The target is ATP synthase subunit delta, or possibly one domain of it.

Target sequence: MINVIANRYAEALFQLGEEENSTDVLFKELEKVVDMMTKVSKDFYKVLKSPLVSKSEKKNLVEIIFSKEVSSNIKNFLKVLVDKDRISYLEDIELAYKELLNKKNNVIDGVAISAIPMSETDIKELEVKLSNKYNKNVTIENVVDKTILGGVLVRIGNEQIDGTVKTRLDKMKEKLSEVIS

Starting minibinder sequence: SEERAEEIEELIRDLRRAESVALRILRRVIRSGGGDDDDRRELRRNLLKFIAFIRERLVALYRELEREQ

In silico complex, binder last:
């Protein structure tokens, strides 16, 4: 669940990333910060959350700990969170940022299971058809399973599309652009 | 290599600065309240654990520095 305040911070950071063409880099740096706070040293995170530690002391620790790990953009962002007493929102901010990045990149992965390896041409055509259907950049990994009697079984997220014969695959490519959702 | 050794030395300096800041906070918390308050006791514990984490990292970095030299 993402709260409204965390969404606003994530959107501001994401907009900065778009202006500088660094949305992916900022996400990787944000991941490092959250990993430090939640996995590497939870006690550091608890120190930063404590009202008994001054904002100046918190910002000093942030600068020192992250001096070589992240850009000035992320360090300054963390210092803003300290100033606003919102460092505790870090995990929600990362989640909201990831959702914005996924929307920008518009990516979803799928698996095509077939008895015989699919040609690169067939895979690319399937990716285009599915991408149009889902309005996302669908990438397909072909997995060969000789126990399939023929055709292609496609799994995207929690959905399956059963096109179990080569002739059905050709028809599926045509119909996927027209299928009612 | 010389570049790697310089990088390690800078990390050591940064962690020693972080340790110093954490110790200063800990000293202030001990002096001002004596730990009567749950929040103060929790902060002391968290600071001690964070300092221990820093010191473990420092030991690892000193060992890595020896291998580079």
């Amino acid at each position: 669940m993402i709260n409204v305040i965390a969404n606003r911070y994530a959107e501001a950071l994401f907009q900065l990333g778009e202006e500088e063409n660094s949305t992916d880099v900022l996400f990787k740096e944000l991941e490092k910060v959250v990993d430090m706070m939640t996995k590497v040293s939870k006690d550091f995170y608890k120190v930063l959350k404590s009202p008994l530690v001054s904002k100046s002391e918190k910002k000093n620790l942030v600068e020192i700990i992250f001096s070589k790990e992240v850009s000035s953009n992320i360090k300054n962002f963390l210092k803003v969170l300290v100033d606003k007493d919102r460092i505790s929102y870090l995990e929600d901010i990362e989640l909201a940022y990831k959702e914005l990045l996924n929307k920008k990149n518009n990516v979803i992965d799928g698996v095509a299971i077939s008895a015989i390896p699919m040609s690169e041409t067939d895979i690319k055509e399937l990716e285009v058809k599915l991408s149009n259907k889902y309005n996302k950049n669908v990438t397909i990994e072909n997995v060969v399973d000789k126990t399939i009697l023929g055709g292609v079984l496609v799994r995207i997220g929690n959905e399956q599309i059963d096109g179990t014969v080569k002739t059905r695959l050709d028809k599926m490519k045509e119909k996927l652009s027209e299928v009612i959702s | 290599s010389e570049e790697r050794a310089e990088e390690i030395e800078e990390l050591i300096r940064d962690l020693r600065r972080a340790e110093s800041v954490a110790l200063r906070i800990l000293r202030r918390v001990i002096r001002s309240g004596g730990g009567d308050d749950d929040d103060r006791r929790e902060l002391r514990r968290n600071l001690l654990k964070f300092i221990a984490f820093i010191r473990e990292r420092l030991v690892a970095l000193y060992r890595e520095l020896e291998r580079e030299q």

All structures and changes in binding described here were predicted by computation, and none was measured.

In round 1, the binder mutation F53Y was expected to reduce affinity. Phe53, in the binder's second helix, rested against the target's Val40 and Ser41. Tyrosine kept those neighbours and also reached the target's Met36, so a wider set of contacts did not mean a better design. One possible reason was that the added hydroxyl was costly to place among largely nonpolar side chains. The starting design remained the template.

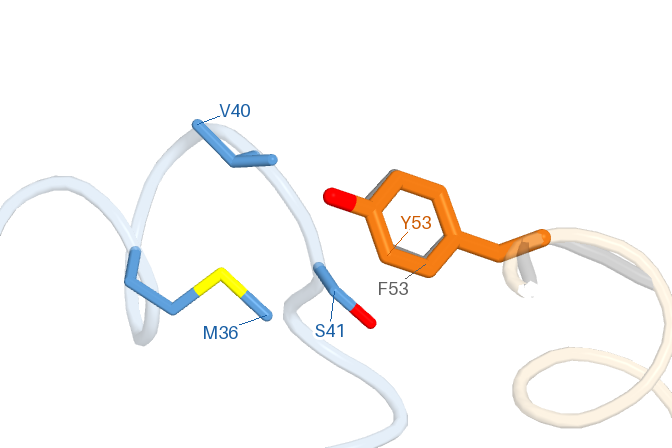
F53Y beside the target's Met36, Val40 and Ser41, with the old side chain in gray, the new one in orange and target residues in blue. Dashes in these pictures mark polar contacts in a single prediction; the discussion ignores those that don't recur across predictions.

With R28K in round 2, the modelled interaction got weaker. Arg28, in the binder's first helix, formed a salt bridge with the target's Glu57 and a hydrogen bond to the backbone of its Leu52. Lysine preserved the salt bridge but lost the hydrogen bond. Positive charge alone therefore seemed insufficient, as arginine's longer, branched end can serve several partners at once. Arg28 stayed.

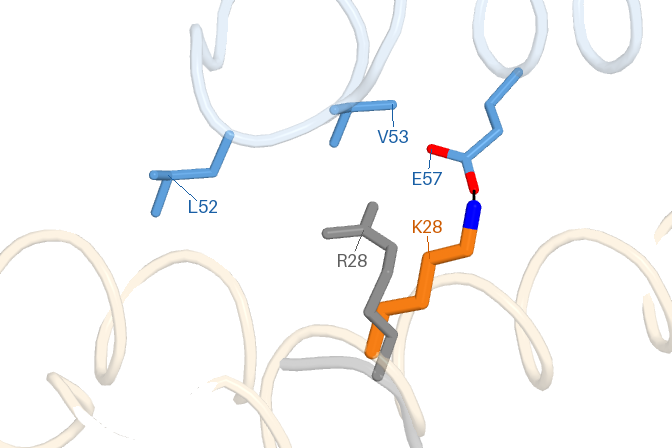
R28K with the target's Leu52, Val53 and Glu57.

Round 3 introduced R44A, which outperformed the template in silico. Neither arginine nor alanine at this position in the second helix made lasting contact with the target, so the contacts did not explain the gain. Alanine favors helices, and removing a charge from an arginine-rich stretch may have eased repulsion within the binder, but both ideas were conjecture. The R44A design became the template.

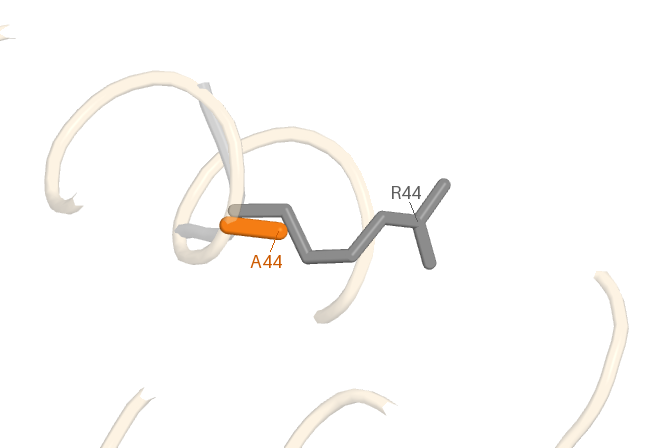
R44A, with no target residue near enough to be drawn.

Computed binding went down with F50L in round 4. The binder's Phe50, in the second helix, lay against the target's Phe44 and Ile65. Leucine held on to Phe44 only, and the binder's Phe53 also lost a contact it had with the target's Met36 in this template. Although still hydrophobic, leucine was probably too small to span the space filled by the aromatic ring. The mutation was dropped.

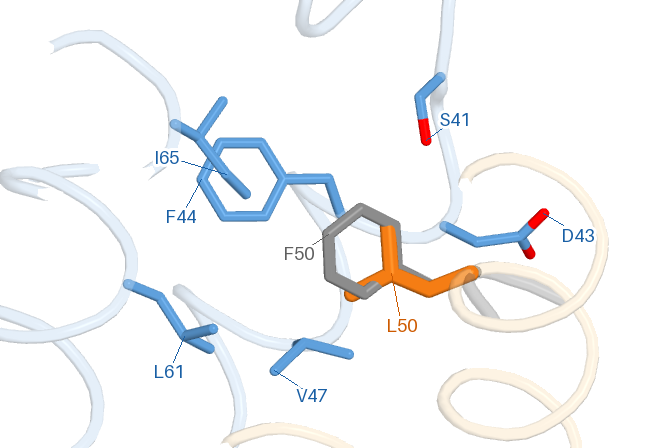
F50L among the target's Ser41, Asp43, Phe44, Val47, Leu61 and Ile65.

A5I, in round 5, left predicted affinity about the same. Position 5 lay near the start of the binder's first helix, and neither side chain engaged the target. The extra hydrophobic bulk had no partner across the interface, and the template kept alanine.

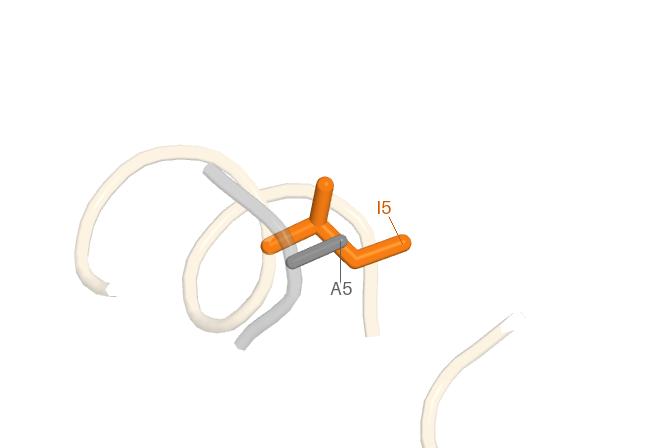
A5I, shown without target residues because none lies close by.

Round 6 tested D38P, and the modelled interaction was essentially unchanged. Neither aspartate nor proline had a persistent contact with the target. Proline usually disrupts a helix, but this position sat at the beginning of the binder's second helix, where its lack of a backbone NH is more easily tolerated. It was not carried forward.

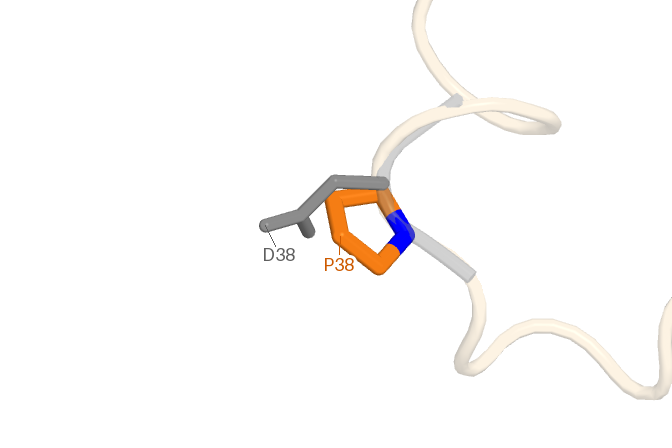
D38P, too far from the target for any of its residues to appear.

In round 7, R40H performed on a par with the template in silico. The binder's Arg40, early in the second helix, only grazed Leu52 in a target loop, whereas histidine settled against it. The closer contact brought no evident benefit, perhaps because it lay at the rim of the interface. Arg40 was retained.

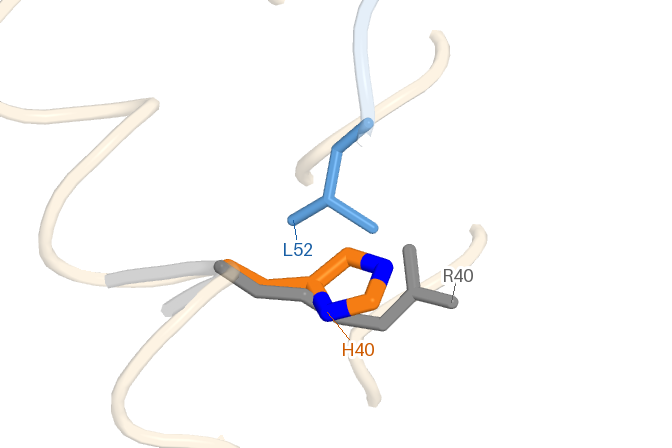
R40H next to the target's Leu52.

R28A, the mutation of round 8, was predicted to destabilize the complex. Alanine could make neither the salt bridge to the target's Glu57 nor the hydrogen bond to its Leu52 backbone. The binder's Arg24 took over the pairing with Glu57, while its Phe53 lost touch with the target's Met36. As with lysine, a salt bridge without the backbone hydrogen bond apparently fell short. The template did not change.

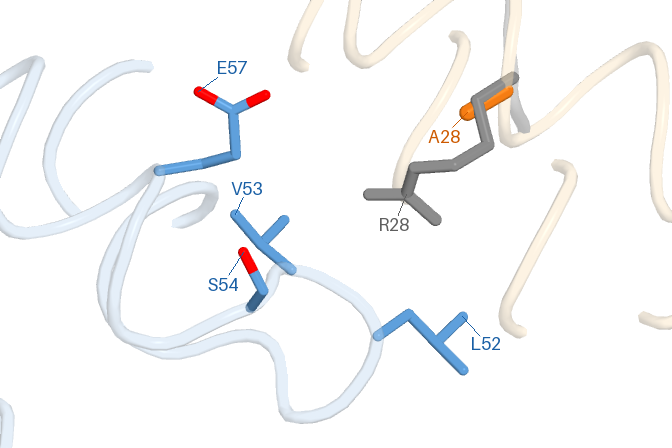
R28A with the target's Leu52, Val53, Ser54 and Glu57.

Round 9 brought K49G, which was expected to enhance affinity. Lys49, in the binder's second helix, leaned against the target's Asp43 without forming a salt bridge, and glycine hardly reached that residue. The contacts gave no clear reason for the gain, especially since glycine tends to weaken helices. The long lysine may have crowded this spot or paid a price for being held still. K49G joined R44A in the template.

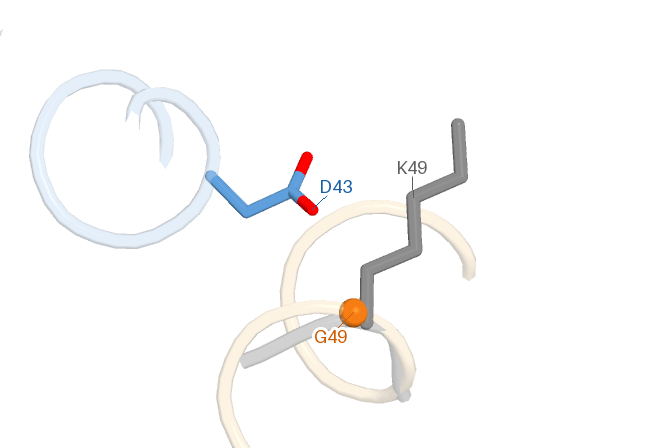
K49G beside the target's Asp43.

Computed binding held steady with N46S in round 10. The binder's Asn46, in the second helix, touched the target's Asp43 and Lys46, and the shorter serine touched only Lys46. The contact with Asp43 thus appeared to contribute little, and either small polar residue suited this charged patch. Asparagine was kept.

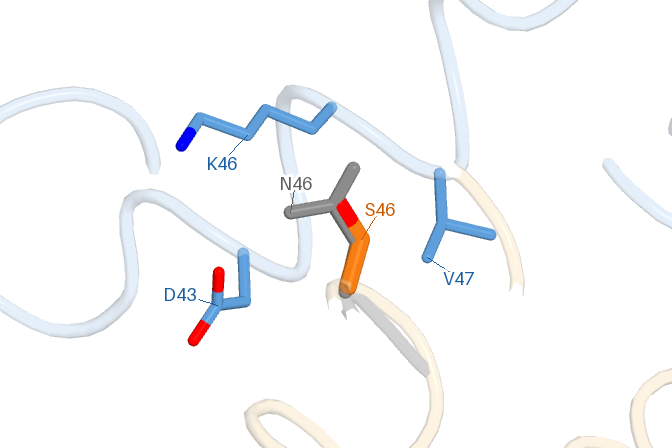
N46S near the target's Asp43, Lys46 and Val47.

In round 11, F50Y underperformed the template in silico by a wide margin. In this template the binder's Phe50 nestled among the target's Phe44, Leu61 and Ile65. Tyrosine stayed against Phe44 and Ile65 but lost Leu61. Burying a hydroxyl in such an oily pocket would strip it of water and could displace the ring. Together with the leucine result, this suggested a need for both the size and the nonpolar character of phenylalanine, which stayed in place.

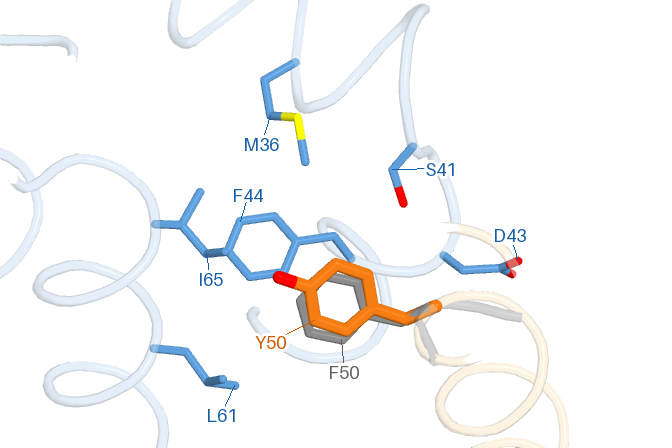
F50Y surrounded by the target's Met36, Ser41, Asp43, Phe44, Leu61 and Ile65.

The mutation A18M in round 12 made the modelled interaction weaker. Ala18, in the binder's first helix, only brushed the target's Leu61, Ile64 and Ile65. Methionine pressed against Ile64 and Ile65, an apparently good chemical match. The likely difficulty was space, since a long side chain where helices approach closely can hinder the fit of its neighbours. The template kept Ala18.

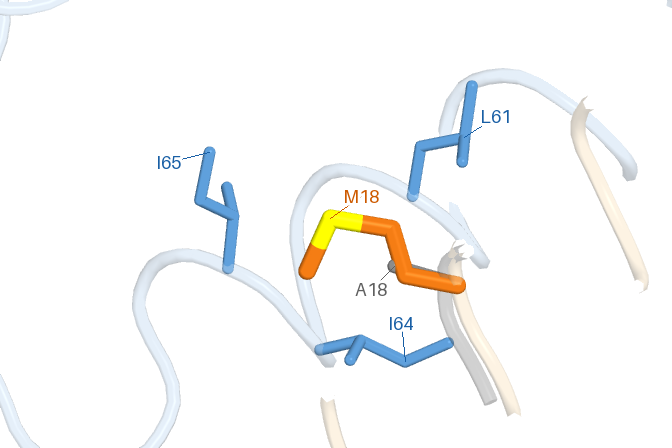
A18M facing the target's Leu61, Ile64 and Ile65.

E68L was predicted to have little effect on the complex in round 13. This position at the far end of the binder's second helix lay away from the target with either side chain. Exchanging a charge for a hydrophobic group there created no new contact, and the mutation was set aside.

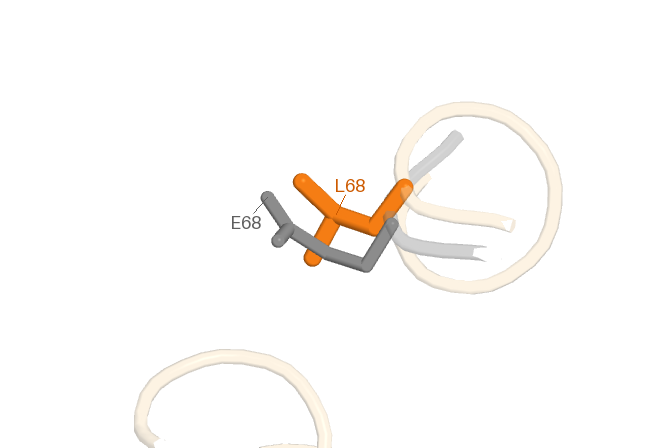
E68L, with no target residue in drawing range.

Round 14 tried I30E, and expected affinity stayed roughly level. Neither isoleucine nor glutamate at this site, late in the binder's first helix, interacted consistently with the target. Even a sharp change in chemistry seemed to matter little without a partner, and Ile30 remained.

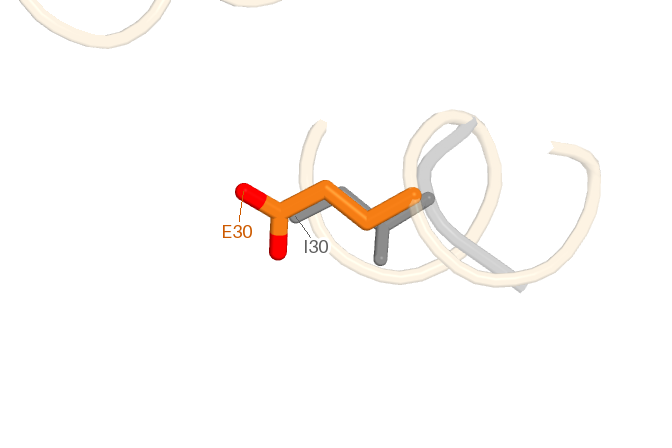
I30E, which has no target residue close enough to show.

With R28S in round 15, computed binding went down. Serine can form hydrogen bonds, but it was evidently too short to replace the binder's Arg28, and the links to the target's Glu57 and Leu52 backbone both disappeared. Lysine, alanine and serine had each lost the backbone hydrogen bond and each done worse, which pointed to arginine's reach and geometry as important. Arg28 was again retained.

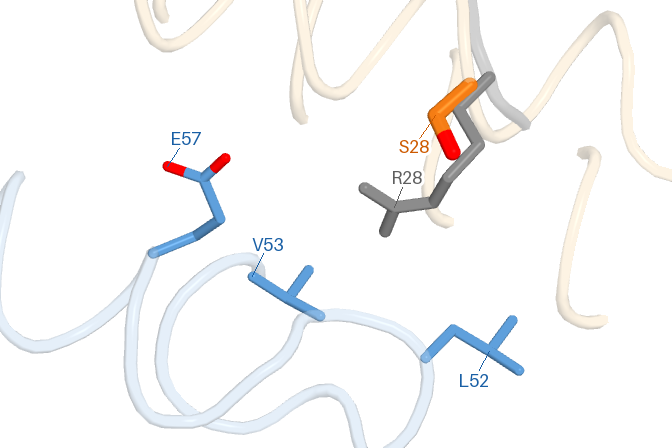
R28S opposite the target's Leu52, Val53 and Glu57.

In round 16, D39T made no appreciable difference to the modelled interaction. The binder's Asp39, near the start of the second helix, skimmed the target's Leu52, and threonine made fuller contact with it. As at position 40, a closer approach to this leucine seemed to add little. The mutation was not adopted.

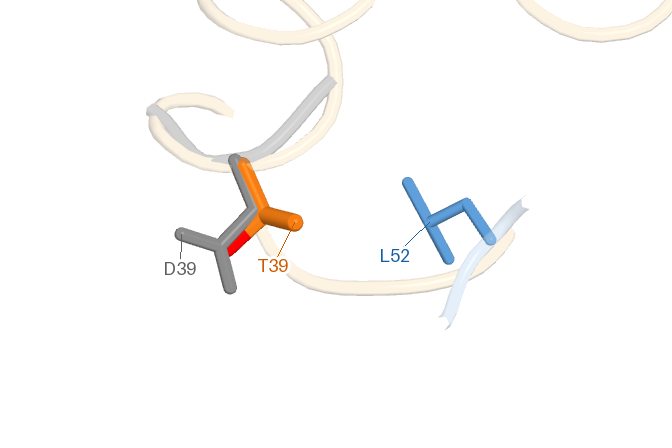
D39T alongside the target's Leu52.

The best design overall was R44A+K49G, which far outperformed the starting design in silico and had a confidently predicted interface.

Final sequence: SEERAEEIEELIRDLRRAESVALRILRRVIRSGGGDDDDRRELARNLLGFIAFIRERLVALYRELEREQ

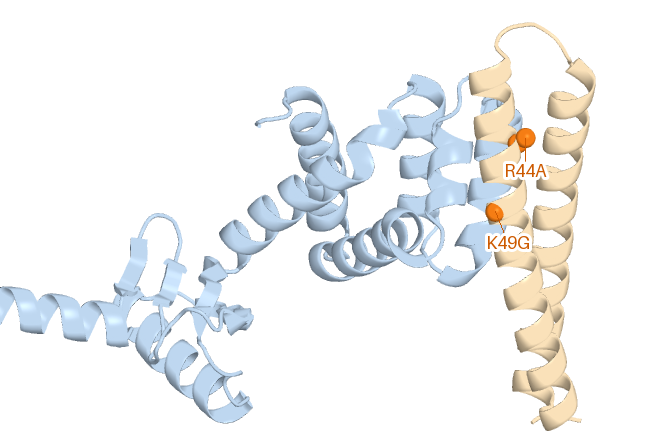
The whole final complex, with the target in pale blue, the binder in pale orange and the side chains changed from the start as orange spheres.

Taken together, the predictions favored a binder with two helices laid across a hydrophobic surface and secured by polar contacts at its edges. Phenylalanine was preferred at binder position 50, against the target's Phe44, Leu61 and Ile65, and at position 53, against its Met36, Val40 and Ser41. Arginine was preferred at position 28, where it linked the target's Glu57 and Leu52 backbone, and small alanine was preferred to methionine at position 18.

Other parts of the modelled interface were never mutated, so their preferences remained untested. The binder's Val21, Ile25, Leu43 and Leu47 covered a patch that included the target's Val47, Leu52, Val53 and Leu61. Its Arg17 lay against the target's Ile64, and its Leu11 against Lys68. Binder Glu10 formed a salt bridge with that same lysine, and binder Asp14 a hydrogen bond with the target's Ser67. The binder's Arg45 sat near the target's Lys46, a potentially unfavorable pairing of like charges.

The predictions argued against tyrosine at binder position 53 and especially at 50, against shrinking Phe50 to leucine, against replacing Arg28 and against crowding position 18. Extra contact with the target's Leu52 from positions 39 or 40 brought no computed gain. What the predictions did favor was trimming long, positively charged side chains to alanine at position 44 and glycine at position 49, although the contacts left the reason open.